# Redesigning a nanobody against an Hsp90 activator homologue

The starting design is a 125-residue nanobody (VHH) that lies along a helix of its target and reaches onto a neighboring strand and nearby loops. The target is an Activator of Hsp90 ATPase homologue 1/2-like C-terminal domain-containing protein from Bacteroidota.

Target sequence: MAKIIRHQFFYSHPQETVWEYLTKPELMEQWLMKNDFQPIIGQDFQFRTNPIPGLNFDGIFYCKVLEIVPFSRLSYSWKSGPGEGKITLDSIVIWELKPTDKGTEVFLEHSGFAKKENLDFYNGLYTGWLEKFDKIKNLLDAAEHGTINA

Starting nanobody: QVQLVESGGGLVQAGGSLRLSCAASGSTSSIKVTGWYRQAPGKQRELVAAISSSGATSYADSVKGRFTISRGNAKNTVYLQMNSLSVEDTAVYYCAAKPESLGGMIPSGNKYGYWGQGTQVTVSS

Backbone model:
Amino acid sequence: MAKIIRHQFFYSHPQETVWEYLTKPELMEQWLMKNDFQPIIGQDFQFRTNPIPGLNFDGIFYCKVLEIVPFSRLSYSWKSGPGEGKITLDSIVIWELKPTDKGTEVFLEHSGFAKKENLDFYNGLYTGWLEKFDKIKNLLDAAEHGTINA
Amino acid sequence: QVQLVESGGGLVQAGGSLRLSCAASGSTSSIKVTGWYRQAPGKQRELVAAISSSGATSYADSVKGRFTISRGNAKNTVYLQMNSLSVEDTAVYYCAAKPESLGGMIPSGNKYGYWGQGTQVTVSS
């Protein structure tokens, strides 16, 4: 049975503001990783972090933008491995945003964990994504509080 | 430097309920995500449910609608309410606490968290 990560989170912030945190490289770096994302369908981009000895991970996620519907949907491929052209995880990340009266619902789907050897990646990314939702919330709240206090 | 103690496991009839508790002590402010995992005989350990420090929750498809993860008033205790149990839920249940992920979105796996000893849940038909 293929494993799929599905998360849903709510932010009490406007859809356009939440969208900026998913699509502007300088904002994405604050909660996720260094990156060269560009909002262009078909564009290759990377997330970069430190290699992890013994986890067969060179510190790079190799991505390609698949879909962009402004303010509502973003998807990209998410590949990783030990480097030198070898790929051991080949997956897809999908973000959906839906506005509500009080903020924005955010849905994340991360799929492609079909093999048993991907279970450790599935478990790690599952909790990793949940942690990142908290980071986004803290950044959104801090930006609002700075405006209020000013 | 985080210690986790699970409780609440035991034997229960199919259709019944159990509530598991995970009490954390030590450097608990470093915890970013707490989760419940389970391992049935002959199977790999799998994530069941997780809760972030801000209270965001998520569930594996197999338990969605039946299990509820929550955080107690003391903040250092996480609960798993398990309803409508079936024999397929029989496993050792482990609590795990994860600090901040290394280098952003690095797969942290089982290796980089704090784990309890586990508590047996047995569902009889």
């Amino acid at each position: 049975m293929a494993k799929i990560i599905r998360h849903q989170f709510f932010y009490s912030h406007p859809q356009e503001t939440v969208w900026e945190y998913l699509t502007k490289p300088e904002l994405m770096e604050q909660w996720l990783m260094k990156n060269d994302f560009q909002p262009i369908i078909g564009q290759d981009f990377q997330f970069r972090t430190n290699p992890i000895p013994g986890l067969n991970f060179d510190g790079i996620f190799y991505c390609k933008v698949l879909e962009i519907v402004p303010f509502s949907r973003l998807s990209y491929s998410w590949k990783s491995g030990p480097g030198e052209g070898k790929i051991t995880l080949d997956s897809i990340v999908i973000w959906e945003l839906k506005p509500t009266d009080k903020g924005t619902e955010v849905f994340l789907e991360h799929s492609g964990f079909a093999k048993k050897e991907n279970l450790d990646f599935y478990n790690g990314l599952y909790t990793g994504w949940l942690e990142k939702f908290d980071k986004i919330k803290n950044l959104l709240d801090a930006a609002e509080h700075g405006t209020i206090n000013a | 430097q985080v210690q986790l103690v699970e409780s609440g496991g035991g034997l229960v009839q199919a259709g019944g309920s159990l509530r598991l508790s995970c009490a954390a002590s030590g450097s608990t402010s470093s915890i970013k995500v707490t989760g419940w995992y389970r391992q049935a005989p002959g199977k790999q350990r799998e994530l069941v449910a997780a809760i972030s420090s801000s209270g965001a929750t998520s569930y594996a498809d197999s338990v969605k609608g039946r299990f509820t993860i929550s955080r107690g008033n003391a903040k250092n205790t996480v609960y798993l309410q398990m309803n409508s149990l079936s024999v397929e839920d029989t496993a050792v249940y482990y609590c795990a606490a994860k600090p901040e992920s290394l280098g952003g979105m690095i797969p942290s796996g089982n290796k980089y968290g704090y784990w309890g000893q586990g508590t047996q849940v047995t569902v009889s038909s």

All structures here are computed models, and the binding outcomes are predicted from them, not measured. Residues are numbered sequentially along each chain, without an antibody numbering scheme.

The binder's CDR1 rests on the helix at target Thr127, Leu130 and Glu131. CDR2 spans helix and strand, hydrogen bonding to target Asp134, Tyr126 and His7. In CDR3, Met105 nestles among target residues including Leu32, Met33, Phe61 and Trp129. The framework joins in too, with Glu46 and Asp61 forming salt bridges to target Lys3 and Arg6, respectively.

## S54K

Problem: Binder Ser54, in CDR2, hydrogen bonds to target Asp134 through both backbone and side chain. What does a long, positively charged lysine do here?

Solution: Predicted binding is improved over the start, and S54K is carried forward. Lys54 keeps the backbone bond and lies against target Asp134 and Lys137. That extra packing may explain the gain, though contacts also shift elsewhere, including a new salt bridge from binder Lys98 to target Glu131.

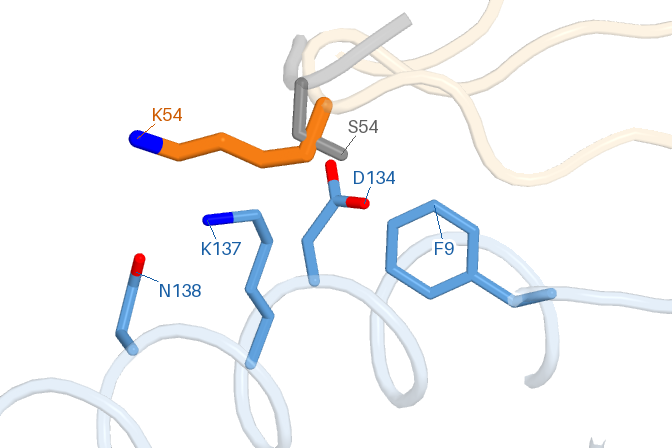
S54K, with the old side chain in gray, the new one in orange, and target Phe9, Asp134, Lys137 and Asn138 in blue. Dashes in these pictures mark polar contacts in a single prediction; the discussion ignores those that don't recur across predictions.

## T57Y

Problem: Thr57 in CDR2 now pairs its backbone with that of target Gln8, on the strand. How does tyrosine compare?

Solution: This replacement improves predicted binding, making S54K/T57Y the best design so far. Tyr57 retains the backbone pairing, while its side chain rests against target Gln8 and hydrogen bonds to it. The broad ring probably covers the strand better than threonine can.

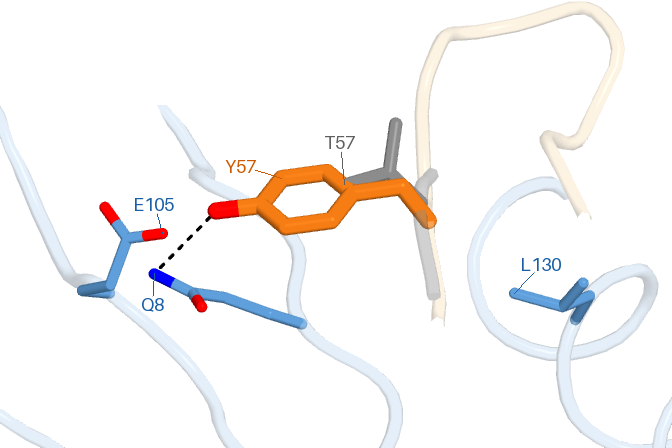
T57Y beside target Gln8, Glu105 and Leu130.

## A56N

Problem: Ala56 in CDR2 touches target Phe9 and Phe133. What happens when its methyl group gives way to asparagine's amide?

Solution: Predicted binding is reduced, so alanine stays. Asn56 still meets target Phe9 and adds a hydrogen bond to Asp134, but it loses Phe133. A polar group is likely a poor partner for this aromatic patch, even with the new bond.

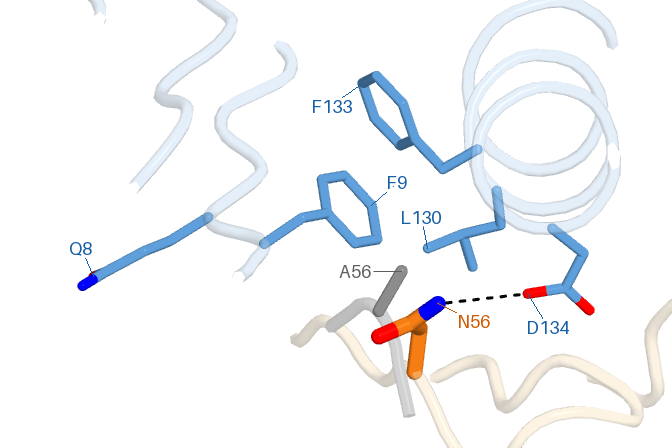
A56N with target Phe9, Phe133 and Asp134.

## A50I

Problem: Ala50 in CDR2 sits against target Tyr126. What is the effect of a larger, branched isoleucine?

Solution: Predicted binding is greatly reduced, and the variant is dropped. Ile50 reaches target Thr127 and Leu130 as well as Tyr126, while binder Val33 loses touch with target Thr127. The added contacts may reflect crowding where the nanobody already lies close to the helix.

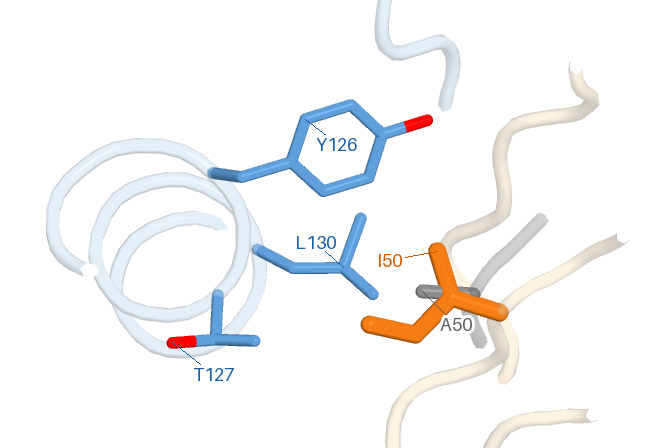
A50I with target Tyr126, Thr127 and Leu130.

## Y57F

Problem: Binder Tyr57 leans on target Gln8 and bonds to it through backbone and side chain. What follows when phenylalanine removes the hydroxyl?

Solution: Predicted binding is essentially unchanged, and tyrosine is retained. Phe57 preserves the packing and backbone pairing without the side-chain bond, suggesting that the ring matters more than its hydroxyl.

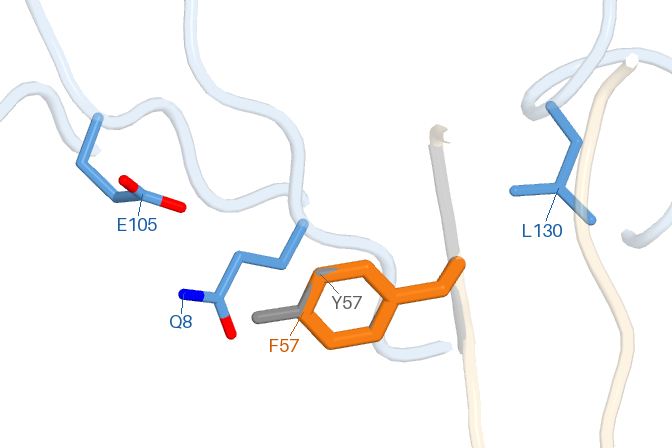
Y57F near target Gln8, Glu105 and Leu130.

## S52Q

Problem: Ser52 in CDR2 touches target Leu130 and hydrogen bonds to Asp134. How does glutamine, also polar but longer, fare?

Solution: It sharply reduces predicted binding and is discarded. The variant cannot be placed reliably on the target, so there are no new contacts to interpret. One possibility is that glutamine is too long for the space beside the helix.

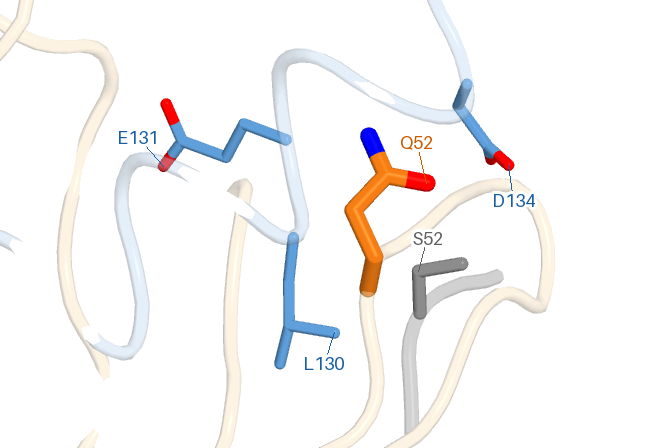
S52Q with target Leu130, Glu131 and Asp134.

## I106L

Problem: In the best design so far, Ile106 of CDR3 contacts target Ile52 and Leu125. Does its isomer leucine make a difference?

Solution: Predicted binding stays about the same, and isoleucine remains. Leu106 keeps both partners and adds target Phe57, Phe61 and Phe121. Either side chain seems to satisfy this greasy patch, and touching more of it brings no evident advantage.

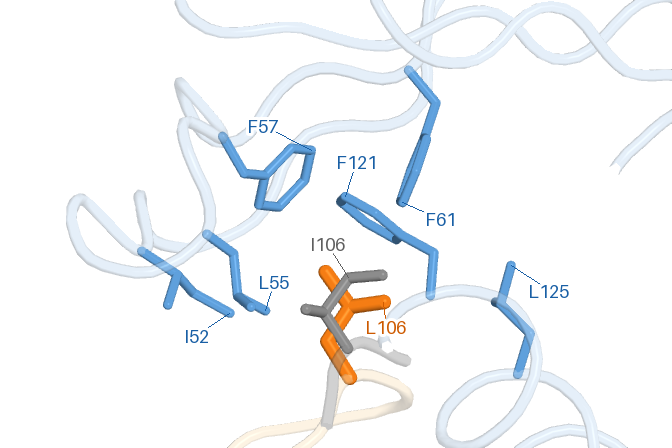
I106L among target Ile52, Phe57, Phe61, Phe121 and Leu125.

## V33N

Problem: Val33 in CDR1 rests on target Thr127 and Leu130. What does asparagine, similar in size but polar, change?

Solution: The variant has reduced predicted binding and is set aside. Asn33 holds on to target Leu130 but loses Thr127. Valine's nonpolar branches probably fit the helix better, without the cost of stripping water from an amide.

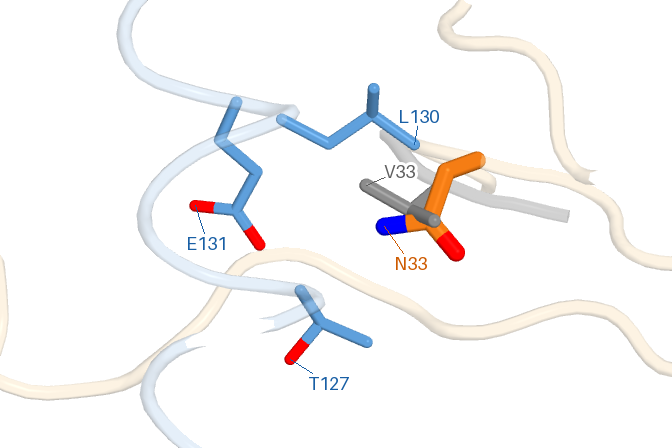
V33N beside target Thr127, Leu130 and Glu131.

## S52T

Problem: Binder Ser52 lies against target Leu130 and offers its hydroxyl to Asp134. What if threonine keeps that hydroxyl and adds a methyl group?

Solution: Predicted binding is reduced, so serine stays. Thr52 maintains both interactions and also presses against target Asp134, but binder Val33 and Ala50 lose their respective contacts with target Leu130 and Tyr126. The extra methyl may be enough to shift how the nanobody sits.

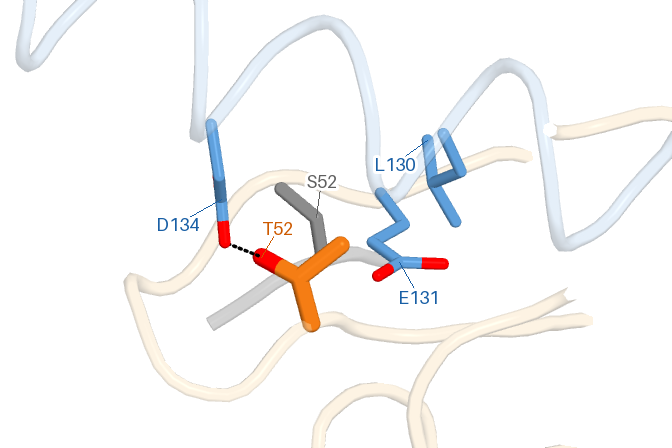
S52T with target Leu130, Glu131 and Asp134.

## K54Y

Problem: Binder Lys54 lies along target Asp134 and Lys137, with a backbone bond to the aspartate. What comes of trading its charge for a tyrosine ring?

Solution: There is no real change in predicted binding, and lysine is kept. Tyr54 preserves those contacts, touches target Phe9 and bonds to Asn138, while binder Ser53 loses a bond to target Asp134. Packing by a larger side chain may count for more here than charge.

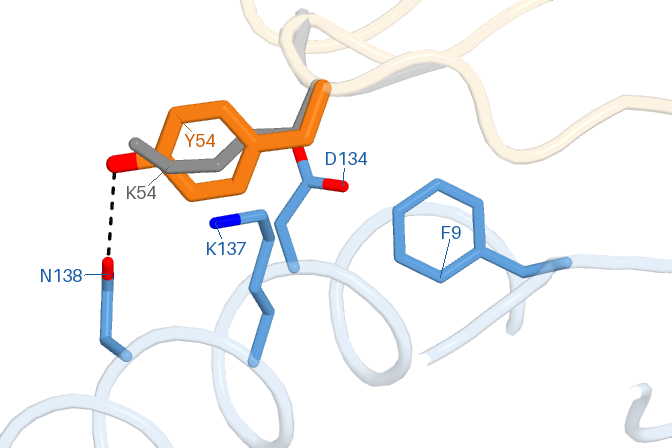
K54Y with target Phe9, Asp134, Lys137 and Asn138.

## S52H

Problem: Histidine can form hydrogen bonds from a rigid ring. How does it perform in place of binder Ser52, which contacts target Leu130 and Asp134?

Solution: Predicted binding is strongly reduced, and histidine is rejected. Modeling yields no trustworthy arrangement of the complex. Together with the glutamine and threonine results, this suggests a site with little room for anything larger than serine.

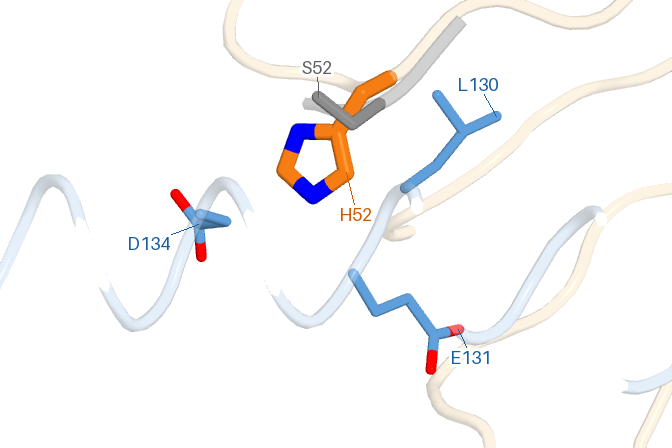
S52H with target Leu130, Glu131 and Asp134.

## Y57K

Problem: Binder Tyr57 covers target Gln8 and hydrogen bonds to it. What happens with a flexible, charged lysine?

Solution: Lysine reduces predicted binding, so tyrosine remains. Lys57 only grazes target Gln8 and Leu130, and the backbone pairing is gone. Since phenylalanine is tolerated, the missing aromatic ring is the likely cause.

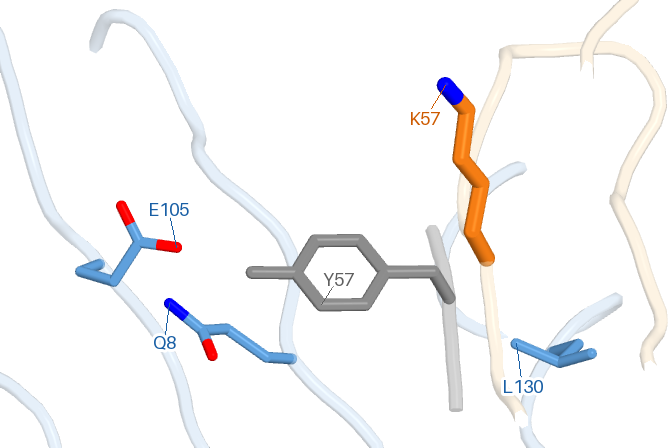
Y57K near target Gln8, Glu105 and Leu130.

## E100R

Problem: In the best design so far, Glu100 of CDR3 makes only glancing contact with target Glu131. Does reversing its charge with arginine matter?

Solution: Predicted binding is about level, and glutamate stays. Arg100 likewise just brushes target Glu131, forming no salt bridge. The position is probably too loosely engaged for charge to decide much.

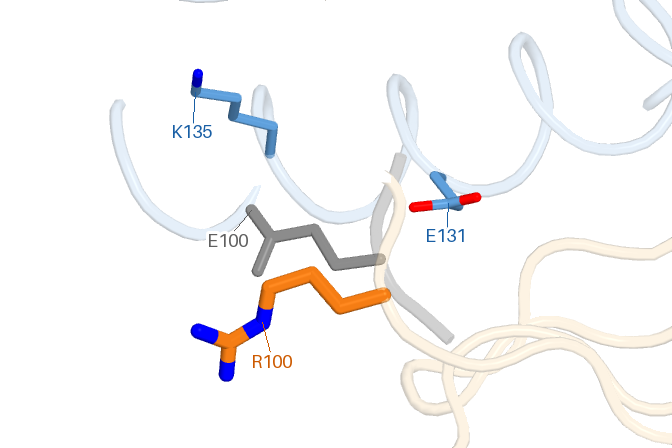
E100R with target Glu131 and Lys135.

## P107N

Problem: Pro107 in CDR3 currently rests against target Leu55, in a loop. What does the more flexible, polar asparagine do?

Solution: It leaves predicted binding practically unchanged and is not adopted. Asn107 makes only faint contact with target Ile52, while binder Ile106 picks up target Gly124. CDR3 may adjust enough to offset the lost proline contact.

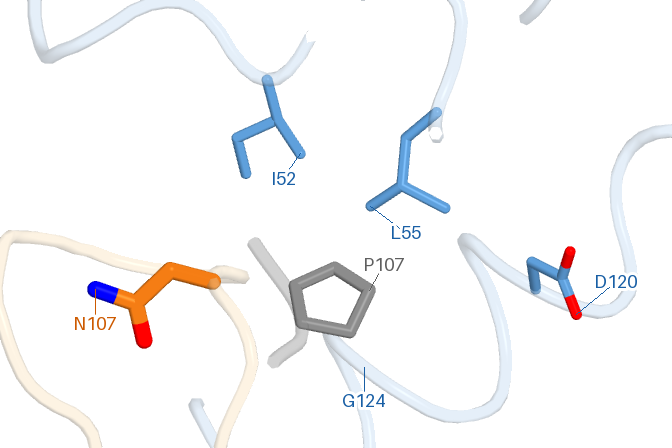
P107N among target Ile52, Leu55, Asp120 and Gly124.

## G55M

Problem: Gly55 in CDR2 skims target Gln8, Phe9 and Asp134. What results from giving it a methionine side chain?

Solution: Predicted binding is greatly reduced, and glycine stays. Met55 scarcely reaches target Phe9, and binder Tyr57 and Ser101 lose hydrogen bonds to target Gln8 and Glu131, respectively. These changes hardly explain so large a drop; the loop may need a backbone shape that glycine adopts most easily.

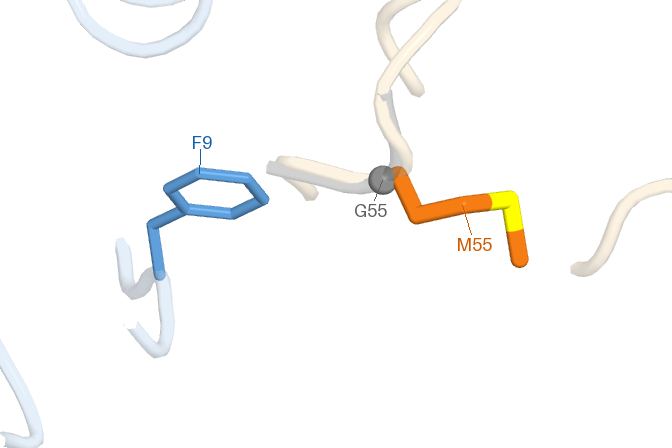
G55M beside target Phe9.

## S58F

Problem: Ser58 in CDR2 hydrogen bonds to target His7, Tyr126 and the backbone of Arg6. How does phenylalanine fare among these neighbors?

Solution: The replacement markedly reduces predicted binding and is dropped. Phe58 touches target His7 and Tyr126 but makes none of serine's bonds, and binder Tyr57 loses its backbone pairing with target Gln8. A small hydroxyl group appears well suited to this junction of strand and helix.

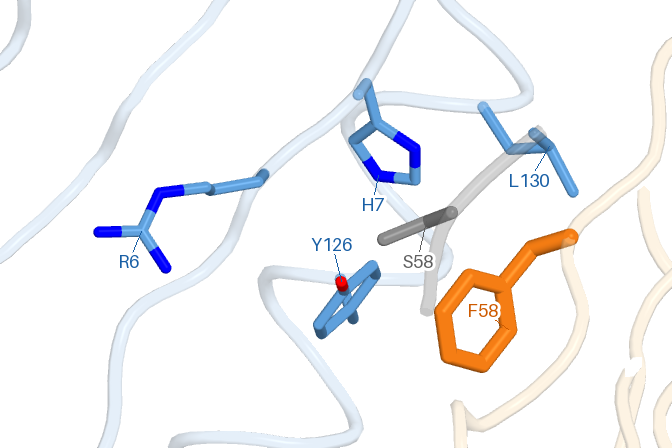
S58F with target Arg6, His7, Tyr126 and Leu130.

## A56L

Problem: Binder Ala56 meets the rings of target Phe9 and Phe133. What happens with the bulkier leucine?

Solution: Predicted binding is greatly improved, and A56L joins the best design so far. Leu56 contacts the same rings, probably filling the hydrophobic space more fully, which would also explain why the similarly sized but polar asparagine does poorly. Elsewhere, binder Tyr37 gains contact with target Asn123, and binder Gln44 bonds to the backbone of target Lys116. Binder Tyr57 loses its hydrogen bonds to target Gln8, so these seem dispensable.

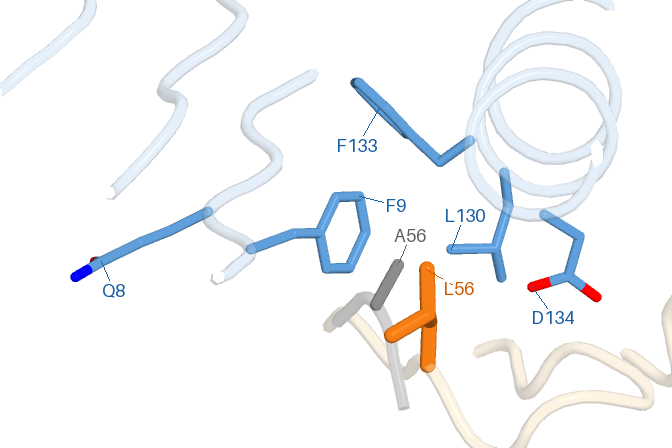
A56L with target Gln8, Phe9 and Phe133.

## K98S

Problem: Lys98 in CDR3 now has only marginal contact with target Thr127. What does shortening it to serine do?

Solution: Predicted binding is sharply reduced, so lysine is retained. Ser98 gains a hydrogen bond to target Thr127, but framework Tyr37 and Arg45 lose their contacts with target Asn123, as does framework Gln44 its bond to target Lys116. Lysine may act indirectly, supporting a shape that lets the framework reach the helix.

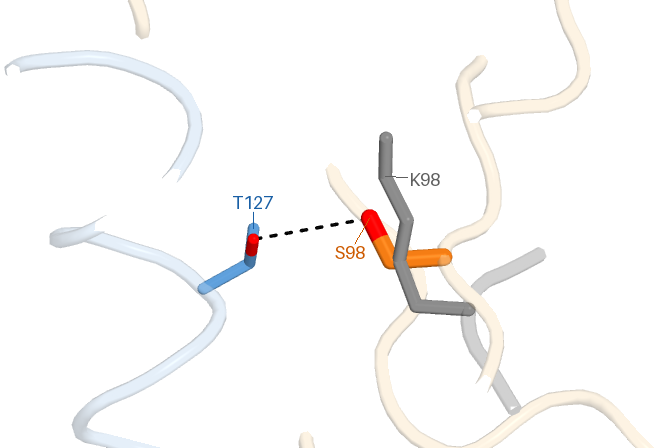
K98S beside target Thr127.

## The final design: S54K/T57Y/A56L

The best design overall carries three replacements, all in CDR2. Its predicted binding is greatly improved over the start, and its interface is modeled with confidence.

Final nanobody: QVQLVESGGGLVQAGGSLRLSCAASGSTSSIKVTGWYRQAPGKQRELVAAISSKGLYSYADSVKGRFTISRGNAKNTVYLQMNSLSVEDTAVYYCAAKPESLGGMIPSGNKYGYWGQGTQVTVSS

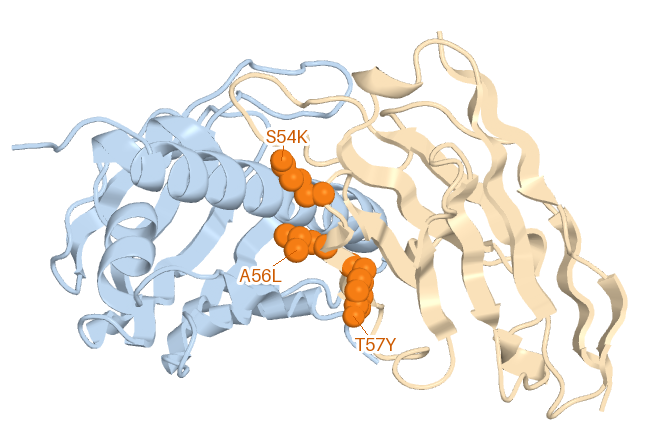
The whole final complex, with the target in pale blue, the binder in pale orange and the S54K/T57Y/A56L side chains as orange spheres.

## What this target wants from a binder

The predictions favor a CDR2 that mixes large and small side chains in particular places. Binder position 56 does best with hydrophobic leucine against target Phe9 and Phe133. Position 57 favors an aromatic ring, and position 54 a side chain long enough to lie against target Asp134, such as lysine or tyrosine. Around them, the binder's Ala50, Ser52, Gly55 and Ser58 are best kept small, with the serines bonding to target Asp134, His7 and Tyr126.

Outside CDR2, the predictions favor keeping the binder's nonpolar Val33 and its Lys98. The final model also retains binder Met105 in its hydrophobic pocket and the framework salt bridges to target Lys3 and Arg6, though no variant tests these. Binder positions 100, 106 and 107 tolerate the replacements tried.

The changes to avoid are added bulk at binder positions 50, 52, 55 and 58, polar amides at 33 and 56, lysine at 57 and serine at 98. Against this target, an extra contact need not improve predicted binding, and a residue that hardly touches the surface can still be costly to replace.